Side-chain swaps in a nanobody against a Paraoerskovia marina protein

The surface this nanobody covers is a patch of threonine-rich beta strands bordered by loops that carry acidic residues. It belongs to the target, a pyridoxamine 5'-phosphate oxidase N-terminal domain-containing protein from Paraoerskovia marina. Every structure and binding effect described here is computed, and none is measured.

Target sequence: MTSQNTDLRDESFLALTTFRRSGEGVATPVWAARDPQVDGALVVVTDLHSGKVKRLRNNPTITLQPCDARGNVRGETVTGTAVVLDGTTPADEATRKAAHAALRKKYGWQARALDLASKFRRKQERTYLRLTLDDGQDATA

Starting nanobody: QVQLVESGGGLVQAEGSLRLSCLVSGDVSNVFFQGWYRQAPGKQREFVARIDTDGGKRYADSVRGRFTISKDNSKKTLYLQMGSLQPEDTAVYYCRLRALYVYWGQGTQVTVSS

This is the structural model for those sequences.
């Protein structure tokens, strides 16, 4: 019925859209967990060298929609911003560790499956995104 | 460059009606939704209503059933029809455009007297 009953933040998969300079959206399904440090925010793991990261450096605007594992979207589009958590201070490392822990807590058994699969694949350099959502009470100036 | 200009505010008696307008000037791509927010003296700005590109509408609980959001894309204008106005609806009303950037209008005062 309402997004209050099926909170976006509790979905297993979200379609995360980032935008090219042209305005073209690029949607990918992602895992997202509640941010342990920022109430209402989400954390996502991604490849540091991904197109998502490149696009977010140009414009941090995102959209999110609930989706299934196949990427079929449902429900309303939520707008927001994403920050690439690639800082180099000890506090920045602690933030990434907290994000990692949150994702492992939510996707424990699925994360184990991915760890096994990555054992047979190329090296990946990880980073994390913090997603801040434009809720209905978005009072940003 | 994009500008949002609100109009239609004013002084009205309780149970009265007003229609707010928001003219969007300039070229904007990737408009996700347009909406109205309000701020009463000494309070935080709060959500009132929004409309998405497909015409889907959402309202704050405090205005549901009394306010109607609409838009006219040919006139690049967003509307808020406010009915059954009460003194607690007194506020500055702001138009907001969510695209790849967030744009705000300057606001229009609505004052509801008892």
């Amino acid at each position: 019925m309402t997004s209050q009953n099926t909170d976006l933040r509790d979905e297993s998969f979200l379609a995360l859209t980032t935008f090219r300079r042209s305005g073209e959206g690029v949607a990918t399904p992602v895992w997202a967990a509640r941010d342990p440090q920022v109430d209402g925010a989400l954390v996502v793991v991604t490849d540091l060298h991904s197109g998502k990261v490149k696009r977010l450096r140009n414009n941090p605007t995102i959209t999110l929609q609930p989706c299934d594992a196949r990427g079929n979207v449902r429900g309303e589009t939520v707008t927001g911003t994403a920050v690439v958590l690639d800082g180099t201070t000890p506090a920045d490392e602690a933030t990434r560790k907290a994000a990692h822990a949150a994702l492992r807590k939510k996707y424990g058994w699925q994360a184990r499956a991915l760890d096994l699969a990555s054992k047979f694949r190329r090296k990946q350099e990880r980073t994390y995104l913090r997603l801040t959502l434009d809720d209905g009470q978005d009072a940003t100036a | 460059q994009v500008q949002l200009v609100e109009s239609g505010g004013g002084l009205v008696q309780a149970e009265g009606s007003l229609r707010l307008s928001c003219l969007v000037s300039g070229d904007v791509s990737n408009v996700f939704f347009q909406g109205w927010y309000r701020q009463a003296p000494g309070k935080q700005r709060e959500f009132v209503a929004r409309i998405d590109t497909d015409g889907g509408k959402r309202y704050a609980d405090s205005v549901r059933g009394r306010f109607t959001i609409s838009k006219d894309n040919s006139k690049k204008t967003l509307y808020l029809q406010m009915g059954s106005l009460q003194p607690e609806d007194t506020a500055v009303y702001y138009c907001r455009l969510r695209a790849l950037y967030v744009y705000w209008g300057q606001g229009t005062q609505v004052t509801v007297s008892s």

Numbering runs sequentially along each chain and follows no antibody scheme. All swaps are in the binder, and each candidate is built on and compared with the working design, the best one so far.

Is the variant with p.Gly56Asn and p.Tyr101Trp expected to keep, gain or lose binding? It is likely to gain, and becomes the working design. In CDR3, Tyr101 only grazes target Asn59, whereas the broader tryptophan ring rests against it. Position 56 in CDR2 makes no steady contact either way, and binder Leu100 stops packing against target Thr61. The larger ring may explain the gain, but neither swap is tested alone.

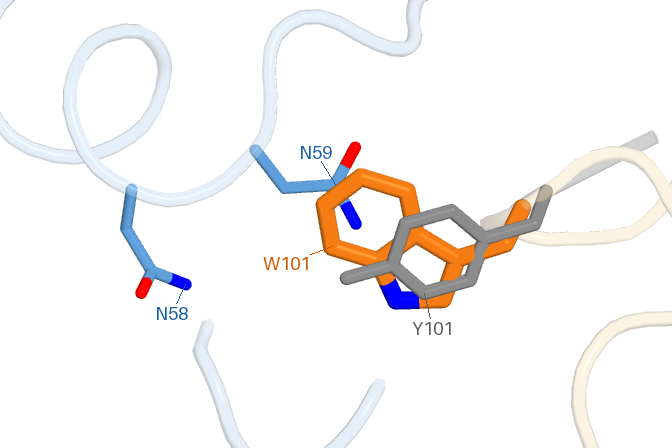
p.Tyr101Trp beside target Asn58 and Asn59, with the old side chain gray, the new one orange and target residues blue. In every panel, a dashed line is a polar contact in that particular model; the text counts only contacts that most of the models share.

Do p.Phe32Val and p.Leu100Phe affect predicted binding? They seem to: it weakens sharply. Phe32 in CDR1 lies against target Phe19, Thr63 and Thr79, while Leu100 in CDR3 touches the same Phe19 and hydrogen-bonds through its backbone to target Asn59 and Thr61. The candidate has no reliable placement on the target. Valine may leave a gap, or the new phenylalanine may crowd this hydrophobic cluster.

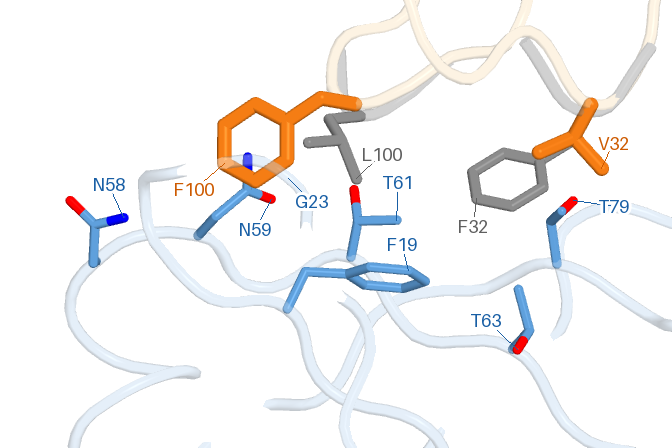
p.Phe32Val and p.Leu100Phe overlaid on the earlier pose, near target Phe19, Thr61, Thr63 and Thr79.

Is p.Asn30Asp with p.Phe33Leu predicted to raise affinity? No, it falls steeply, and the binding position becomes uncertain. In CDR1, Asn30 hydrogen-bonds to the backbone of target Gly23, and Phe33 leans on target Thr79. Aspartate lacks asparagine's hydrogen-bond donor and leucine lacks a flat ring, so either could be responsible.

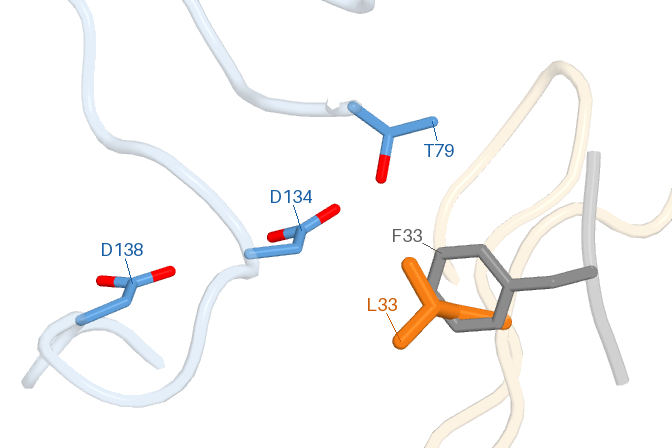
p.Phe33Leu with target Thr79, Asp134 and Asp138.

Should p.Phe32Tyr with p.Arg98Ala keep, gain or lose binding? A large loss is predicted, with no dependable docking. Arg98 in CDR3 hydrogen-bonds to target Thr61 and the Gly80 backbone, lies along Thr79 and forms a salt bridge with Asp134. Alanine can supply none of those side-chain bonds. Tyrosine also adds a hydroxyl to the ring beside target Phe19, where it may fit poorly.

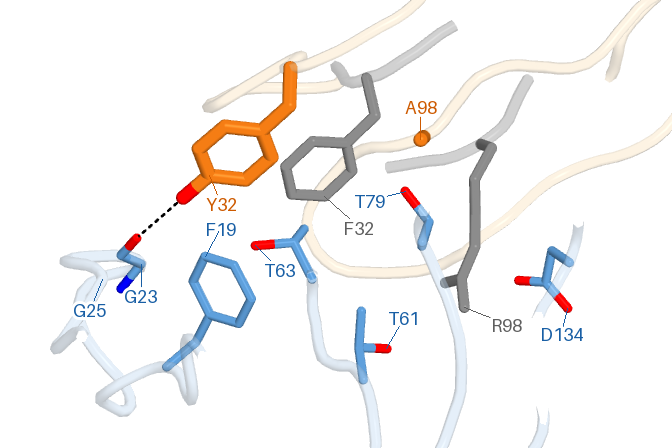
p.Phe32Tyr and p.Arg98Ala among target Phe19, Thr61, Thr63, Thr79 and Asp134.

Do p.Phe32Ile, p.Arg58Ser and p.Arg98Glu change modelled binding? Yes, it is much weaker, and no convincing complex emerges. The swaps remove the ring beside target Phe19, the salt bridge from CDR2 Arg58 to target Glu76, and the bonds of binder Arg98. Glutamate would face target Asp134, where like charges probably repel.

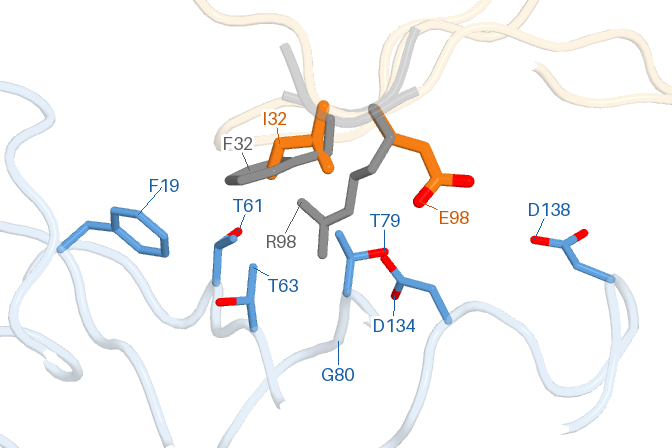
p.Arg98Glu and p.Phe32Ile overlaid on the earlier pose, near target Phe19, Thr61, Thr79 and Asp134.

Are p.Ser29Pro, p.Trp101Lys and p.Val102Ser together a gain in predicted affinity? Yes, and this candidate becomes the working design. Trp101's packing on target Asn59 gives way to a lysine that just brushes target Thr61, while positions 29 (CDR1) and 102 (CDR3) make no steady contact before or after. The binder shifts, however. Its Phe33 now meets target Asp134, and its framework Tyr37 packs against and hydrogen-bonds to target Asp135. Binder Asn30 and Arg98 give up their packing on target Gly23 and Thr79, respectively. The gain may come from this reseating, though the contacts do not reveal which swap causes it.

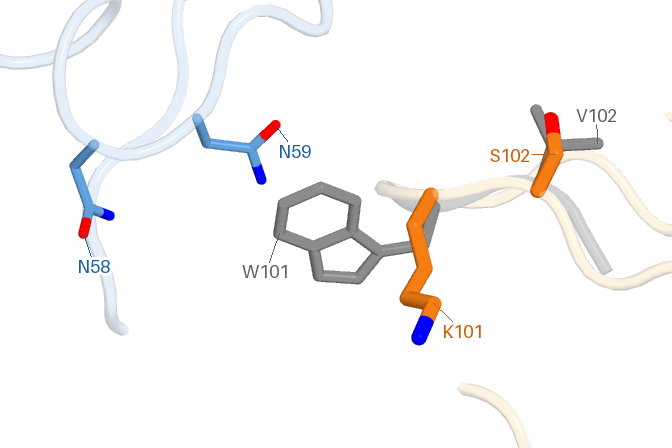
p.Trp101Lys and p.Val102Ser with target Asn58 and Asn59.

Is binding expected to hold, rise or fall with p.Phe33Lys and p.Arg50Leu? It is likely to fall a long way. Phe33 rests on target Asp134 and CDR2 Arg50 pairs with target Asp135, but the candidate finds no trustworthy position. Leucine cannot form that salt bridge, and a lysine near the aspartates apparently does not make up for losing both arginine and ring.

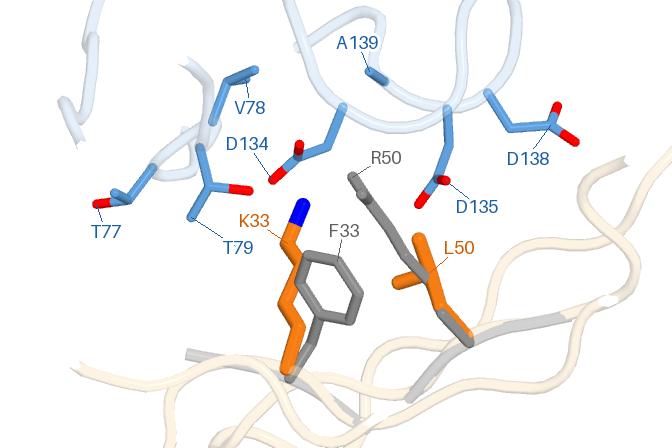
p.Phe33Lys and p.Arg50Leu overlaid on the earlier pose, near target Thr79, Asp134 and Asp135.

Do p.Arg98Lys and p.Leu100Ile alter computed binding? They appear to weaken it greatly, leaving the placement unresolved. Arg98 now bonds to target Thr61, Gly80, Thr81 and Asp134. Lysine keeps the charge but lacks the broad guanidinium group that can bridge such partners. Isoleucine branches nearer the backbone than leucine, which may disturb the fit against target Phe19 and Thr61.

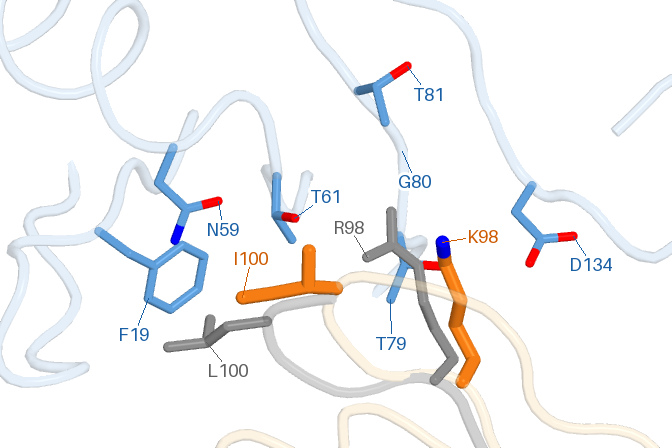
p.Arg98Lys and p.Leu100Ile with target Phe19, Thr61, Gly80, Thr81 and Asp134.

Is p.Arg58Phe with p.Tyr59Ile a predicted affinity gain? No, it is a large loss, without a credible bound arrangement. At this stage Arg58 hydrogen-bonds to the backbone of target Asp138, which a phenylalanine side chain cannot do. Its CDR2 neighbor Tyr59 has no steady target contact, but might support the binder's own structure.

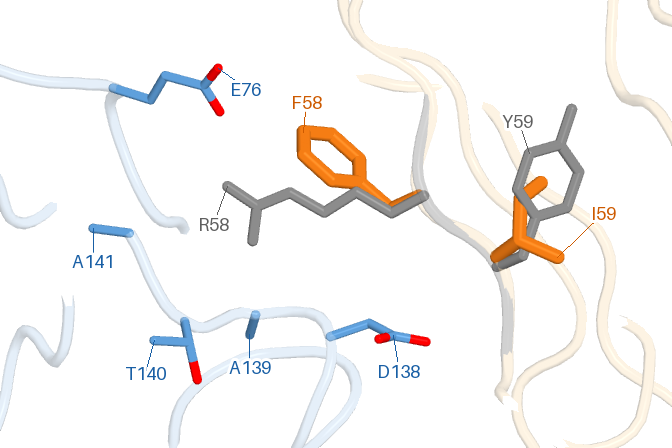
p.Arg58Phe and p.Tyr59Ile overlaid on the earlier pose, near target Glu76 and Asp138 to Ala141.

Is the variant with p.Phe33Tyr and p.Gln34Met expected to keep, gain or lose binding? It is likely to gain, and is carried forward as the working design. Tyrosine retains the ring's contact with target Asp134 and adds a hydrogen bond to it, a natural role for a hydroxyl beside a carboxylate. Position 34 in CDR1 has no steady contact in either form. The target's tail also engages differently: binder Phe47 meets Ala139, binder Arg58 trades its Asp138 bond for packing on Thr140, and binder Tyr59 pairs backbone to backbone with Thr140. The hydroxyl is a plausible contributor, though methionine could help indirectly.

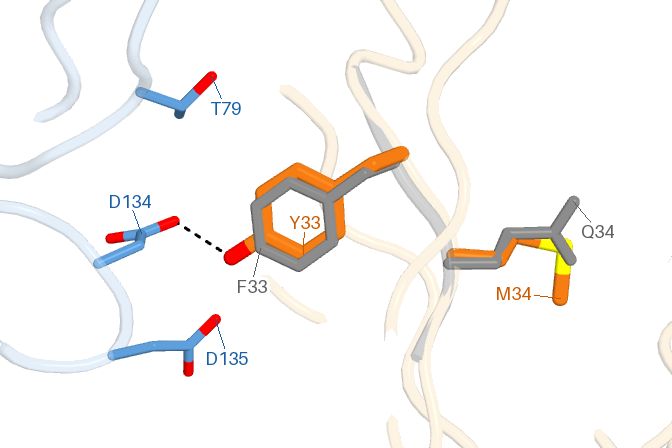
p.Phe33Tyr and p.Gln34Met with target Thr79, Asp134 and Asp135.

Do p.Tyr33Arg and p.Ala99Val affect predicted binding? They seem to: it drops sharply, and the docking becomes unreliable. Arginine could in principle pair with target Asp134, but it replaces a ring that both packs and bonds there. Ala99 in CDR3 only skims target Thr61, and bulkier valine might distort the loop between binder Arg98 and Leu100.

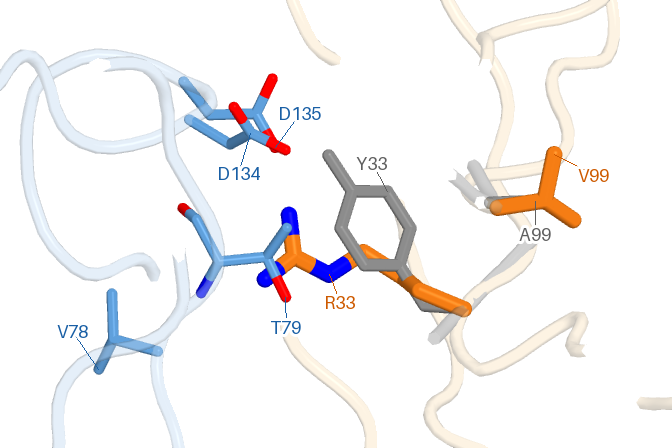
p.Tyr33Arg and p.Ala99Val overlaid on the earlier pose, near target Thr79, Asp134 and Asp135.

Does p.Asn30Asp with p.Arg58Lys increase modelled affinity? No, it is far lower, with no well-defined complex. Arg58 now forms a salt bridge with target Glu76, bonds to the Ala139 backbone and lies against Ala139 and Thr140. Lysine may be unable to span both sites. Aspartate also puts the bond to target Gly23 at risk, so the cause stays ambiguous.

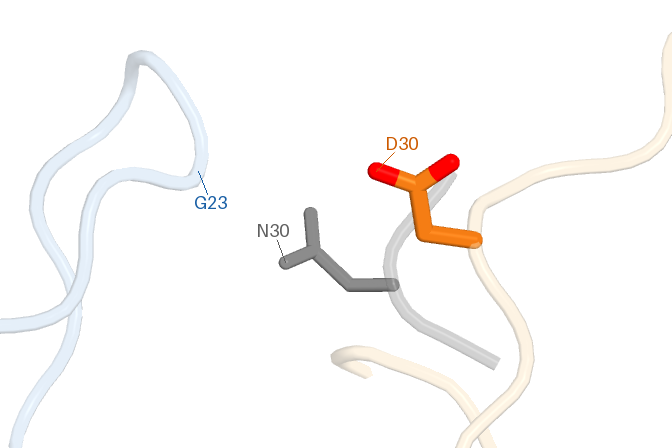
p.Asn30Asp overlaid on the earlier pose, beside target Gly23.

Should p.Pro29Ser, p.Asp54Ser and p.Lys57Thr keep, gain or lose binding? They are predicted to keep it about level, and the working design stands. Positions 29 and 54 make no steady contact either way, and threonine drops the faint touch of CDR2 Lys57 on target Ala141. Binder Arg58 loses its salt bridge to target Glu76, and binder Tyr59 and Arg64 lose their bonds to target Thr140. This suggests that those particular bonds are not indispensable.

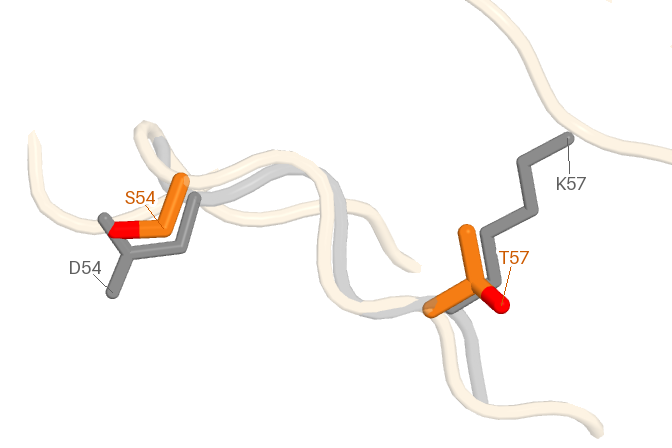
p.Lys57Thr and p.Asp54Ser, with no target residue near enough to draw.

Do p.Asn56Gln and p.Arg58Leu influence computed binding? Yes, it weakens greatly, and the binder's position is left in doubt. Asn56 only grazes target Glu76, so Arg58 is the likelier cause. Leucine offers packing, but neither a charge for target Glu76 nor a side-chain donor for the Ala139 backbone.

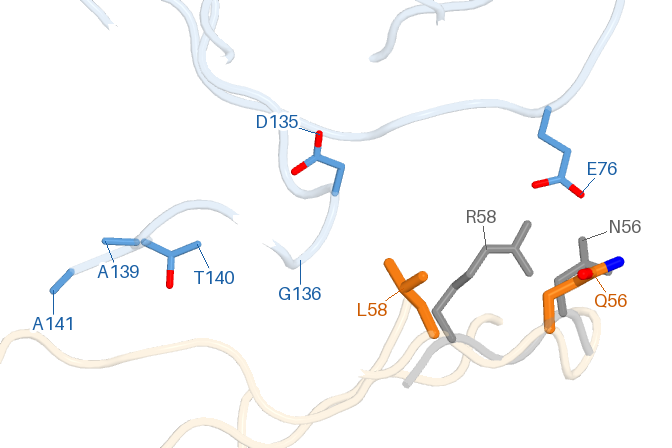
p.Arg58Leu and p.Asn56Gln with target Glu76, Ala139, Thr140 and Ala141.

Is p.Arg96Lys with p.Arg98Asn expected to improve affinity? No, a steep decline is predicted, with no secure placement. These CDR3 arginines pair with target Asp135 and Asp134, respectively. Lysine shortens the reach at 96, while neutral asparagine is probably too short to connect target Thr61, Gly80 and Asp134.

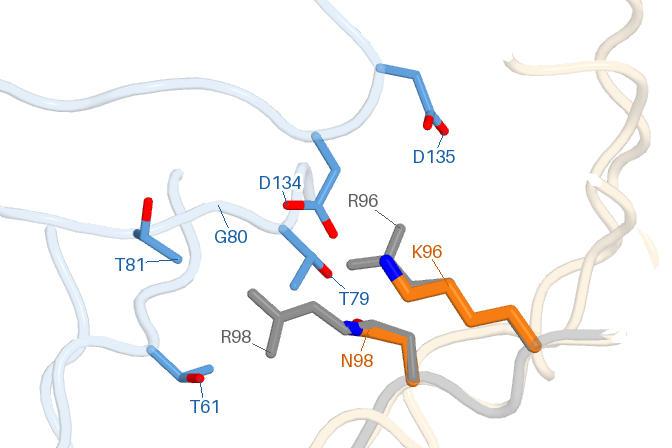
p.Arg98Asn and p.Arg96Lys overlaid on the earlier pose, near target Thr61, Gly80, Asp134 and Asp135.

Are p.Arg58Asn and p.Leu100Trp expected to preserve, strengthen or weaken binding? They are likely to weaken it severely, and the modelled complex is unconvincing. Asparagine lacks the length and charge that Arg58 brings to target Glu76 and the tail. Tryptophan may be too large for Leu100's place against target Phe19 and Thr61, straining the backbone bonds to target Asn59 and Thr61.

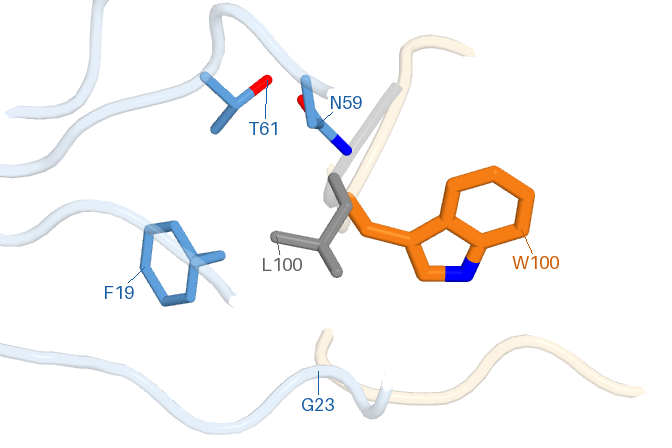
p.Leu100Trp overlaid on the earlier pose, near target Phe19, Gly23, Asn59 and Thr61.

Do p.Tyr33Lys and p.Arg58Pro affect predicted binding? They seem to: it is far weaker, with no reliable docking. Lysine removes the ring and hydroxyl that meet target Asp134. Proline removes the side chain linking target Glu76 to the tail, and may kink the backbone next to binder Tyr59.

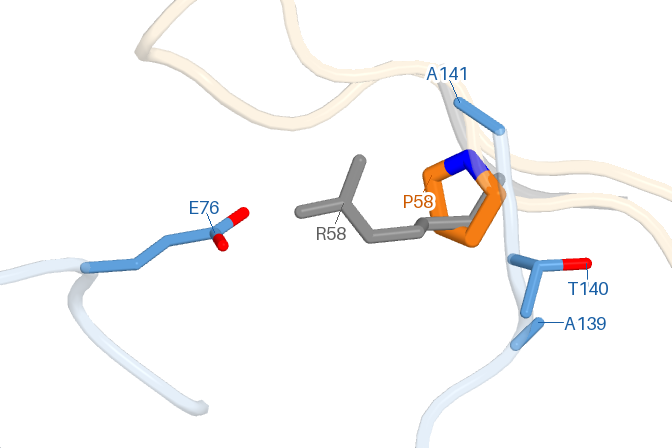
p.Arg58Pro overlaid on the earlier pose, near target Glu76, Ala139, Thr140 and Ala141.

The best design overall is the candidate that introduces p.Phe33Tyr and p.Gln34Met. Relative to the start, it also carries p.Ser29Pro, p.Gly56Asn, p.Tyr101Lys and p.Val102Ser. Its predicted binding is far better than the starting nanobody's, although the modelled interface is only moderately certain.

Final nanobody: QVQLVESGGGLVQAEGSLRLSCLVSGDVPNVFYMGWYRQAPGKQREFVARIDTDGNKRYADSVRGRFTISKDNSKKTLYLQMGSLQPEDTAVYYCRLRALKSYWGQGTQVTVSS

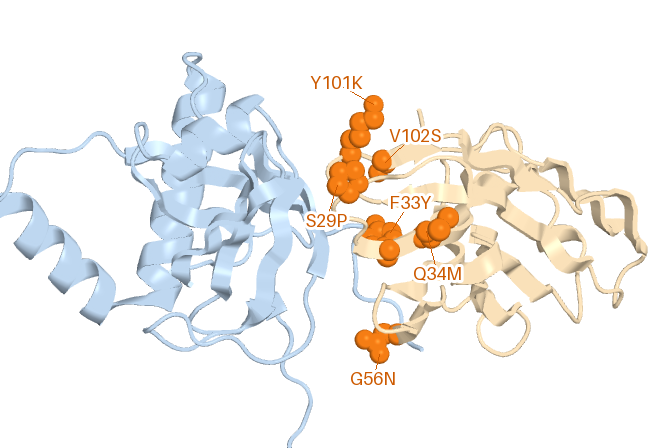
The final complex, with the target pale blue, the binder pale orange and side chains that differ from the start as orange spheres.

On the strand face, the predictions favor binder Phe32 and Leu100 around target Phe19 and the nearby threonines, with binder Asn30 bonded to target Gly23. Toward the acidic loops they favor arginines: binder Arg98 linking the strands to target Asp134, Arg50 and Arg96 at target Asp135, and Arg58 between target Glu76 and the tail. Binder tyrosines at 33 and 37 offer a ring and a hydroxyl to target Asp134 and Asp135, while binder Phe47, Tyr59 and Arg64 line the tail.

The predictions argue against replacing those arginines, even with lysine, reshaping the side chains at 32 and 100, putting aspartate at 30, or losing the ring at 33. Because swaps always come in groups, these warnings rest on recurring patterns and not on isolated effects. Peripheral binder positions such as 29, 54, 57, 101 and 102 appear to leave more room for change.